# Review of a nanobody design against a Branchiostoma fatty acid-binding protein homolog

The target is fatty acid-binding protein homolog 4-like from Branchiostoma, or possibly one domain of it. The site combines a largely hydrophobic helical surface with a pocket lined by strands. The binder, a 126-residue nanobody, lays CDR1, CDR2 and part of its framework against the helices and nearby loops, while CDR3 reaches into the pocket.

Target sequence: MEKDANISQLTGRWRQDHSQNENYDEFLRENGLSWWIRKLVKLFKISPIEEYIVNGNQITYRQYTNQQRPSVDMTLTLGQPQNISMRGLGNFETVVSLDEYGRLVTRTKKASGEMVTTGRIDSQGQLELSILLPTGKTCRRVLKRVQ

Starting binder: EVQLVESGGGLVQPGGSLRLSCAASGRTLNFFVMAWFRQAPGQEREFVAGINLNGDSTLYADSVRGRFTNSRDNSKNTLYLQMNSLRAEDTAVYYCAALEPPYGGPGQVSLLIIYWGQGTLVTVSS

Structure prediction before any mutation:
Amino acid sequence: MEKDANISQLTGRWRQDHSQNENYDEFLRENGLSWWIRKLVKLFKISPIEEYIVNGNQITYRQYTNQQRPSVDMTLTLGQPQNISMRGLGNFETVVSLDEYGRLVTRTKKASGEMVTTGRIDSQGQLELSILLPTGKTCRRVLKRVQ
Amino acid sequence: EVQLVESGGGLVQPGGSLRLSCAASGRTLNFFVMAWFRQAPGQEREFVAGINLNGDSTLYADSVRGRFTNSRDNSKNTLYLQMNSLRAEDTAVYYCAALEPPYGGPGQVSLLIIYWGQGTLVTVSS
């Protein structure tokens, strides 16, 4: 079984390429967004910059809008469950890990169910996220490196 | 957190005009997609207009397209709705909304926080 060289390739800043989305509307709906909000997100291509910093068994995740200070800033340890509480969003549990192919697996548990995201760097250097929804459908998000 | 306060509502005759304002405090609006919604008595809250971060793209409900203009002035931290050719059917409480970006964690939590104002009443009556 051939393994990815190293998850440190995840380190960097990324922005979603909405043209490569698959089942993105279902992903938004499973996250509680109403029809008109989902339409706004898709039409305006709402996408912050997502930054990953890989350091050993720790992954720092940051989210930026149009300012230098991140709007989301968290550090997760591989294999360790972490409860996240966000303003207006409530509580959810997140675990990041590596699978047997070296892909980043993020499990997020909410009252409505679990989402499982598998992330890898594709042959073109893009971050491909495959998100298994509680419905059994898979959403695909593709992010391009920026800066 | 952001606080939103609408103003500019009132009583107007059919065919008239009103300009609504939504003043924001606590955080700057230039990080939010902004929208207007309205709710008539006994009805569900319905979408009226949306506008992207820098104001260069807008979306309107079909019932208001061509009559309403949504705009924003990020330097004044204010969203506007110019309502022309008003009709009785436009009578409602108008709400301003700010949409925080849809991500809250690594690659999968797509949670959108919506901040609502308290509303301003528009009455279109003879």

All structures and changes in binding described here are computed, not measured. Numbering is sequential along each chain, not an antibody scheme. Every swap is in the binder, and each variant is built on and compared with the reference, the best design up to that point.

## Gly105Leu

Gly105Leu is predicted to bind more tightly than the starting design. In CDR3, glycine offers only a backbone hydrogen bond to the target's Tyr61. Leucine gives that up and nestles among target residues Met74, Ile84, Phe92 and Thr108, while binder Tyr103 gains contact with the target's Met86 and a hydrogen bond to its Arg87 backbone. Filling vacant hydrophobic space probably accounts for the gain. This variant becomes the reference.

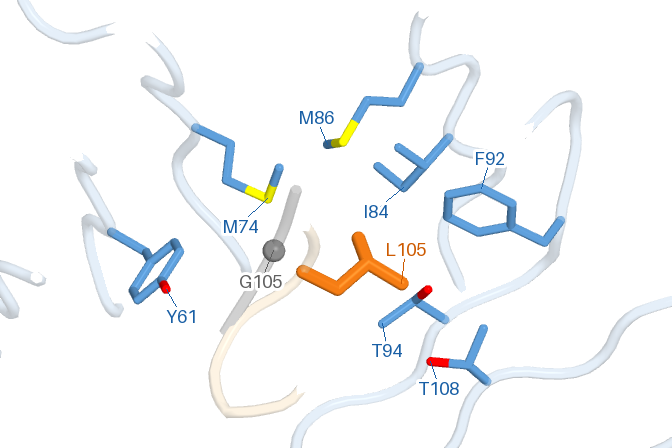
Gly105Leu among target residues including Tyr61, Met74, Ile84 and Phe92, with the old side chain gray, the new one orange and the target's residues blue. Only one of the repeated predictions is pictured each time, with dashes for its possible hydrogen bonds; the text counts only contacts that most of the models share.

## Pro106Val and Tyr115Gly

Together, Pro106Val and Tyr115Gly keep predicted affinity near baseline. Both are in CDR3. Proline rests against the target's Tyr61, Met74 and Leu76; valine keeps Tyr61 and trades the others for Tyr52. Tyr115 only grazes target Arg87, and glycine makes no lasting contact. A compact nonpolar substitute at 106 seems tolerable, though the swaps could offset each other. Neither is kept.

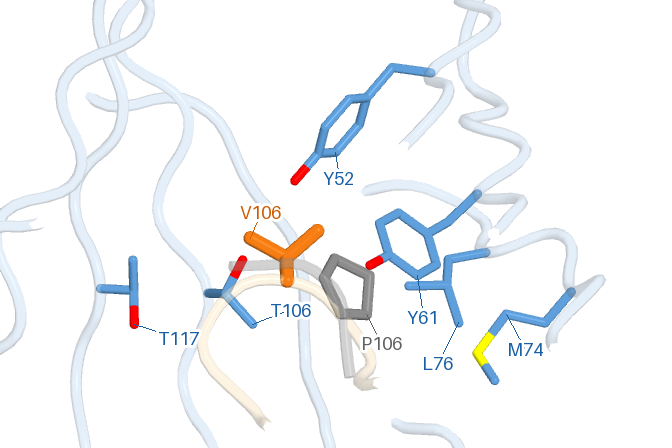
Pro106Val beside the target's Tyr52, Tyr61, Met74 and Leu76.

## Ser110Gly

In the Ser110Gly variant, the modelled hold on the target is stronger. This CDR3 serine lies against the target's Phe27 and Asn31, hydrogen bonding to the latter, whereas glycine merely brushes the helix. Binder Leu111 now meets target Asn31, and binder Leu112 meets target Leu33. Removing the side chain may let the loop settle better, outweighing the lost hydrogen bond. The reference now carries Leu105 and Gly110.

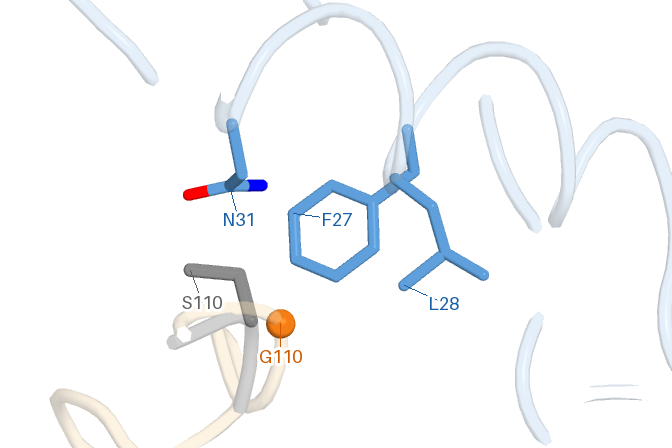
Ser110Gly next to the target's Phe27, Leu28 and Asn31.

## Pro106Gly

The Pro106Gly form is expected to grip the target less tightly. Glycine gains a backbone hydrogen bond to the target's Thr106 but gives up proline's contacts with Tyr61, Met74 and Leu76. That bond apparently cannot replace the buried nonpolar surface, and the loop may also become floppier. Proline stays.

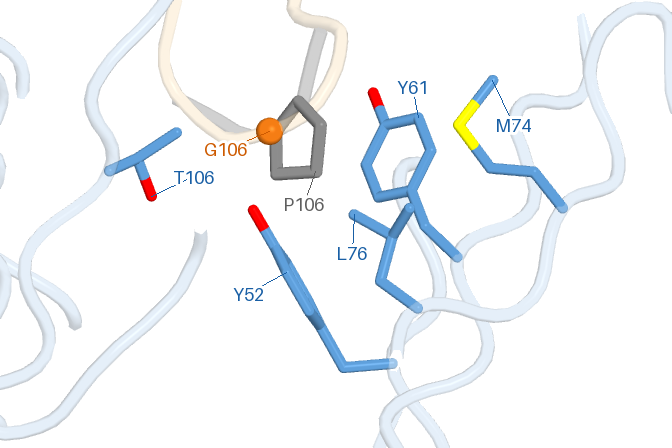
Pro106Gly with the target's Tyr61, Met74, Leu76 and Thr106.

## Gly50Arg

Gly50Arg severely undermines the predicted interaction. In CDR2, glycine sits just within reach of the target's Leu40 and Phe44. Arginine presses against Phe44, and binder Phe47 shifts from target Trp36 and Leu40 to Phe44. A long, charged side chain probably crowds this greasy surface and is costly to bury. The swap is dropped.

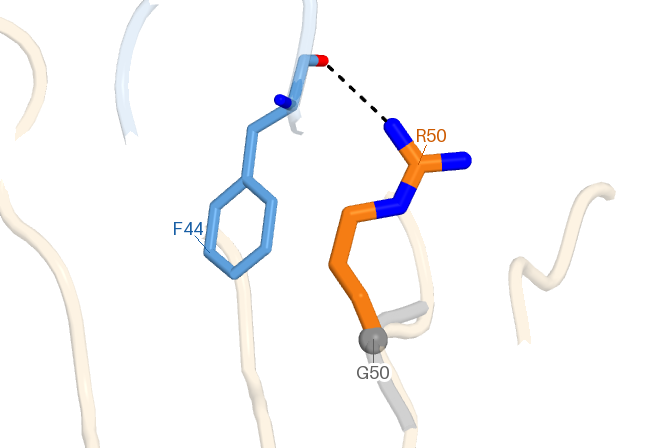
Gly50Arg near the target's Phe44, with the old binder overlaid on the new pose.

## Ile113Glu

In the Ile113Glu variant, computed binding is about as strong as in the reference. The CDR3 isoleucine leans on the target's Arg87, and glutamate forms a salt bridge with it instead. The attraction may only repay the cost of shedding water and losing nonpolar contact. Isoleucine is retained.

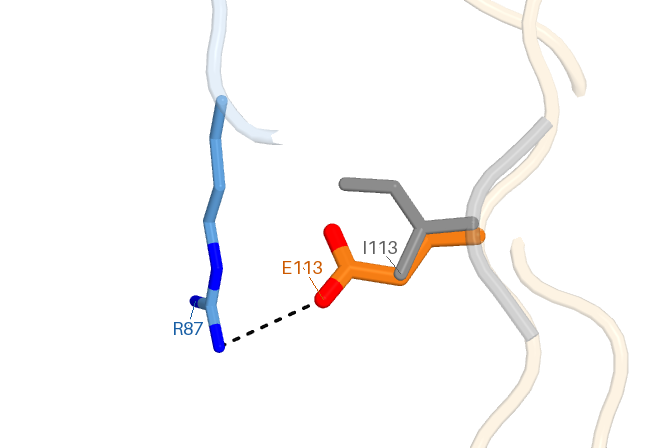
Ile113Glu beside the target's Arg87.

## Arg27Asn

Arg27Asn is predicted to bind far more loosely than the reference. This CDR1 arginine sits near the like charge of target Arg87, and asparagine has no persistent target contact, so the charges alone do not explain the loss. CDR1 does rearrange: its Phe31 leaves the target's Asn66 and Gln67, while its Phe32 meets Ile46 and Thr65. Arginine may help maintain the loop's shape, and it stays.

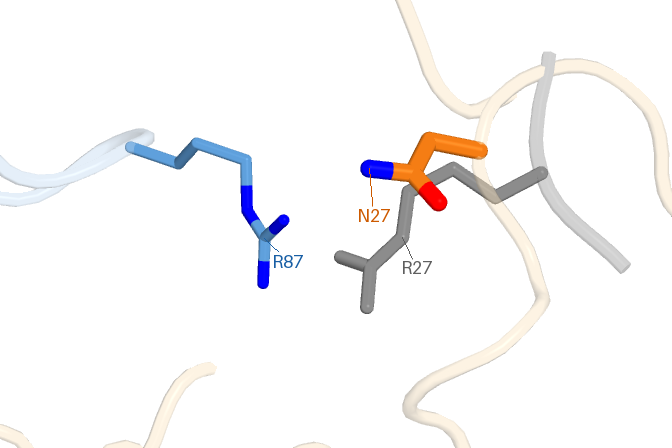
Arg27Asn and the target's Arg87, with the old binder overlaid on the new pose.

## Tyr115Asp

Tyr115Asp leaves predicted affinity about where it was. Tyrosine only skims the target's Arg87, and aspartate finds no stable partner. The pose shifts, with binder Phe47 exchanging target Leu40 for Trp35, to no net benefit. Position 115 appears peripheral, and the reference stands.

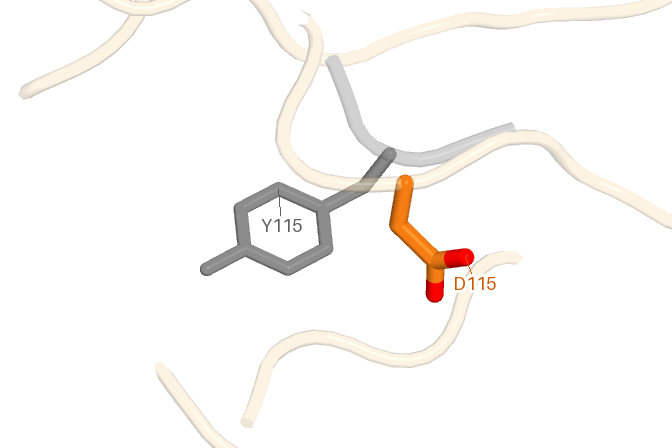
Tyr115Asp, with the old binder overlaid on the new pose and no target residue near enough to draw.

## Asn52Leu

In the Asn52Leu variant, the modelled hold is much weaker. Both side chains at this CDR2 position touch the target's Phe44, so leucine finds no new partner. Meanwhile binder Val33 loses Phe44, and binder Phe31 loses target Asn66 and Gln67. Asparagine's small polar side chain may help organize the surrounding loops. It is retained.

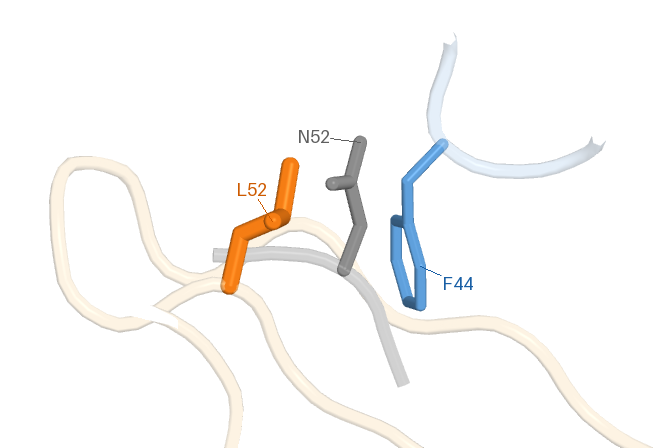
Asn52Leu against the target's Phe44.

## Pro106Ser

The Pro106Ser form is predicted to grip far less tightly. Serine loses proline's contacts with the target's Tyr61, Met74 and Leu76 and only brushes Tyr52, Thr106, Thr117 and Leu129. The pose also shifts. A poorly satisfied hydroxyl in a largely nonpolar recess could explain the size of the loss. The swap is discarded.

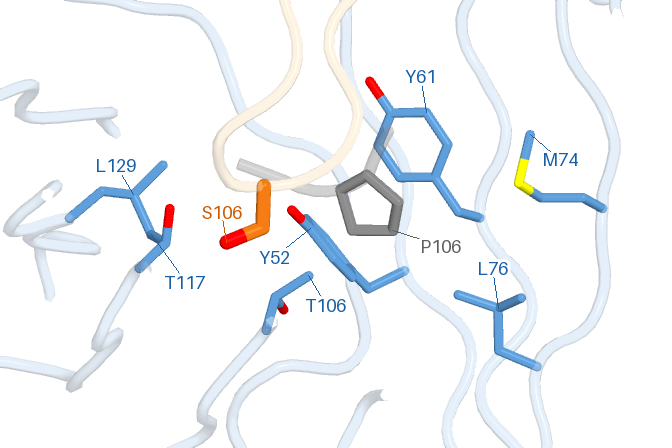
Pro106Ser amid target residues including Tyr52, Tyr61, Met74, Leu76 and Thr106.

## Leu59Phe and Pro106Ile

With Leu59Phe and Pro106Ile together, the computed interaction is weakened. CDR2's Leu59 spans the target's Trp36, Lys39, Leu40 and Leu43, but phenylalanine keeps only Lys39 and Leu43. Isoleucine at 106 trades target Met74 for Tyr52 and Thr106, and binder Val109 leaves target Pro48 and Glu50. Either larger side chain could fit poorly, and their effects cannot be separated. Neither is kept.

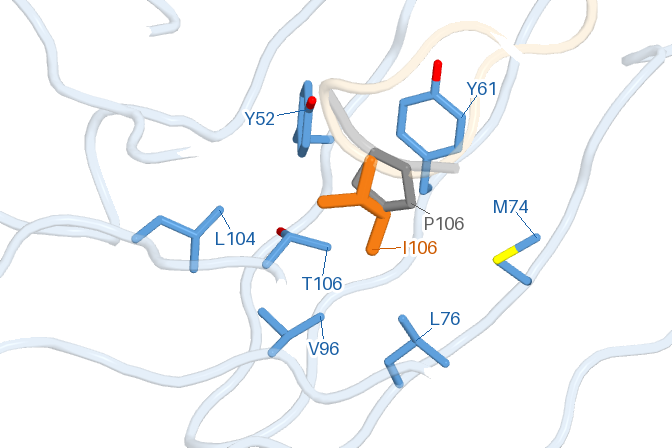
Pro106Ile among target residues including Tyr52, Tyr61, Met74, Leu76 and Thr106.

## Val33Ile and Tyr103Phe

In the variant with Val33Ile and Tyr103Phe, predicted binding is stronger than in the reference. In CDR1, isoleucine keeps valine's partners, the target's Phe44 and Ile46. In CDR3, phenylalanine loses the hydrogen bond to the target's Arg87 backbone, keeps Val72 and Met86, and adds Leu89. Binder Leu111 also gains target Met86 and Phe92. Closer hydrophobic packing is a plausible cause, though neither swap can be credited alone. Both enter the reference.

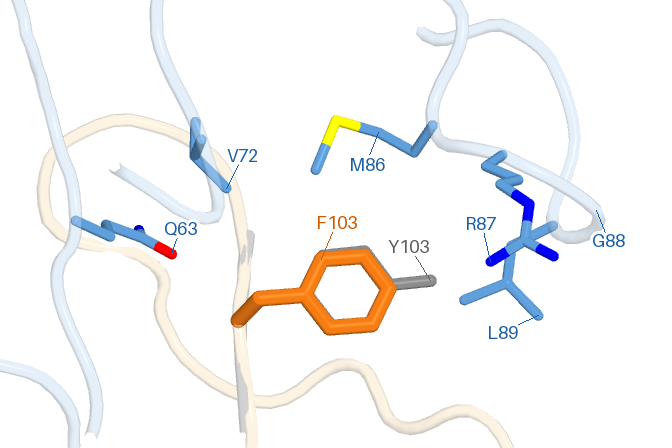
Tyr103Phe with target residues including Val72, Met86, Arg87 and Leu89.

## Asn52Ile

Asn52Ile is expected to bind much more loosely than the updated reference. Isoleucine touches the target's Phe44 as asparagine does, but binder Phe31 parts from target Asn66 and Gln67, and binder Leu59 from target Trp36. As with leucine, a branched hydrophobic side chain seems to unsettle its neighbors. The swap is not kept.

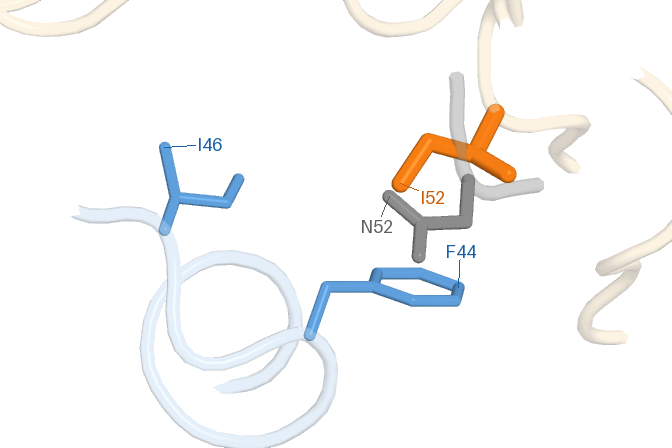
Asn52Ile near the target's Phe44 and Ile46.

## Asn52Leu with Ile33 and Phe103 in place

On this reference, Asn52Leu sharply lowers predicted affinity. Contact with the target's Phe44 persists, but the pose shifts: binder Leu105 loses target Ile84 and Thr108, and binder Pro106 loses target Met74. The disturbance seems to reach the pocket itself. Asparagine stays.

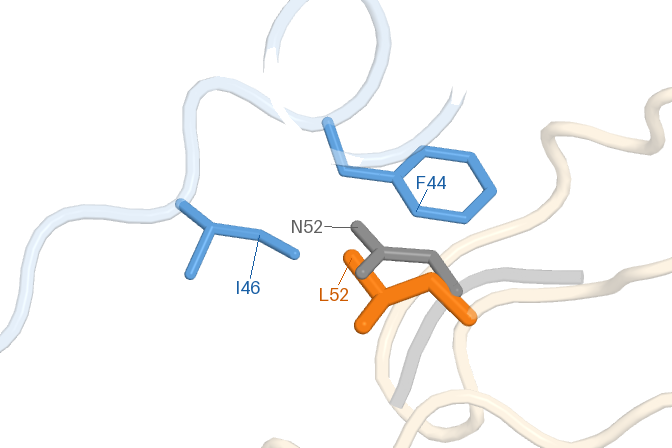
Asn52Leu beside the target's Phe44 and Ile46.

## Asn52Glu

In the Asn52Glu variant, the computed hold is weaker, though less so than with leucine or isoleucine. Glutamate also touches the target's Phe44. Binder Gly110 gains a backbone hydrogen bond to target Asn31, and binder Leu59 loses target Trp36. These changes do not clearly explain the loss, but a longer, charged side chain may suit this aromatic neighbor poorly. The reference is unchanged.

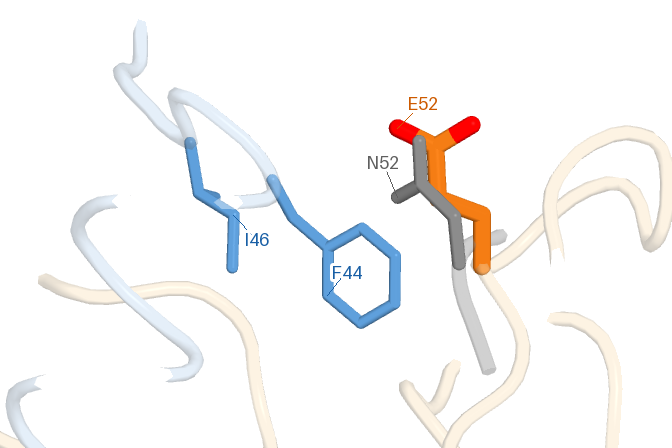
Asn52Glu with the target's Phe44 and Ile46.

## The resulting design

The best design carries Val33Ile, Tyr103Phe, Gly105Leu and Ser110Gly. It is predicted to bind far better than the start, with a confidently modelled interface.

Final binder: EVQLVESGGGLVQPGGSLRLSCAASGRTLNFFIMAWFRQAPGQEREFVAGINLNGDSTLYADSVRGRFTNSRDNSKNTLYLQMNSLRAEDTAVYYCAALEPPFGLPGQVGLLIIYWGQGTLVTVSS

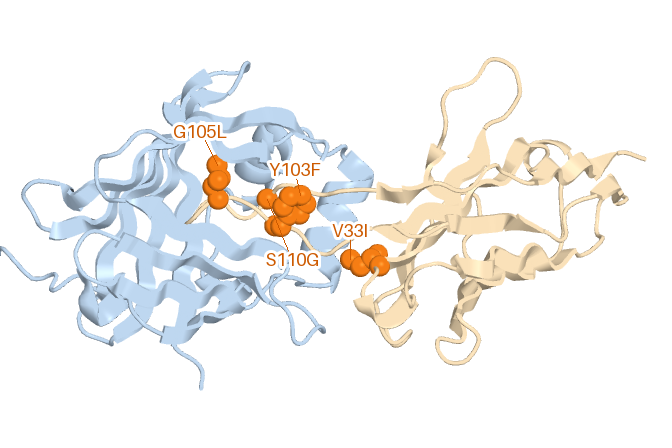
The whole final complex, with the target pale blue, the binder pale orange and side chains that differ from the start as orange spheres.

## What this target wants from a binder

The predictions favor a CDR3 that fills the pocket with nonpolar side chains: leucine at 105 against the target's Met74, Ile84 and Phe92, and proline at 106 against its Tyr61, Met74 and Leu76. Phenylalanine at 103 is favored together with isoleucine at 33, and glycine at 110 appears to let the loop seat. Binder Gly104, Gly107 and Gln108 supply hydrogen bonds, though they are untested by swaps.

Across the helical surface, binder Ile33, Phe47, Leu59, Leu99, Leu112 and Ile114 provide hydrophobic cover. The predictions favor keeping the binder's Gly50, Asn52 and Arg27. They argue against bulky charge at 50, leucine, isoleucine or glutamate at 52, and glycine or serine at 106. Acidic residues at 113 or 115 bring no predicted gain, even with a salt bridge from 113 to the target's Arg87.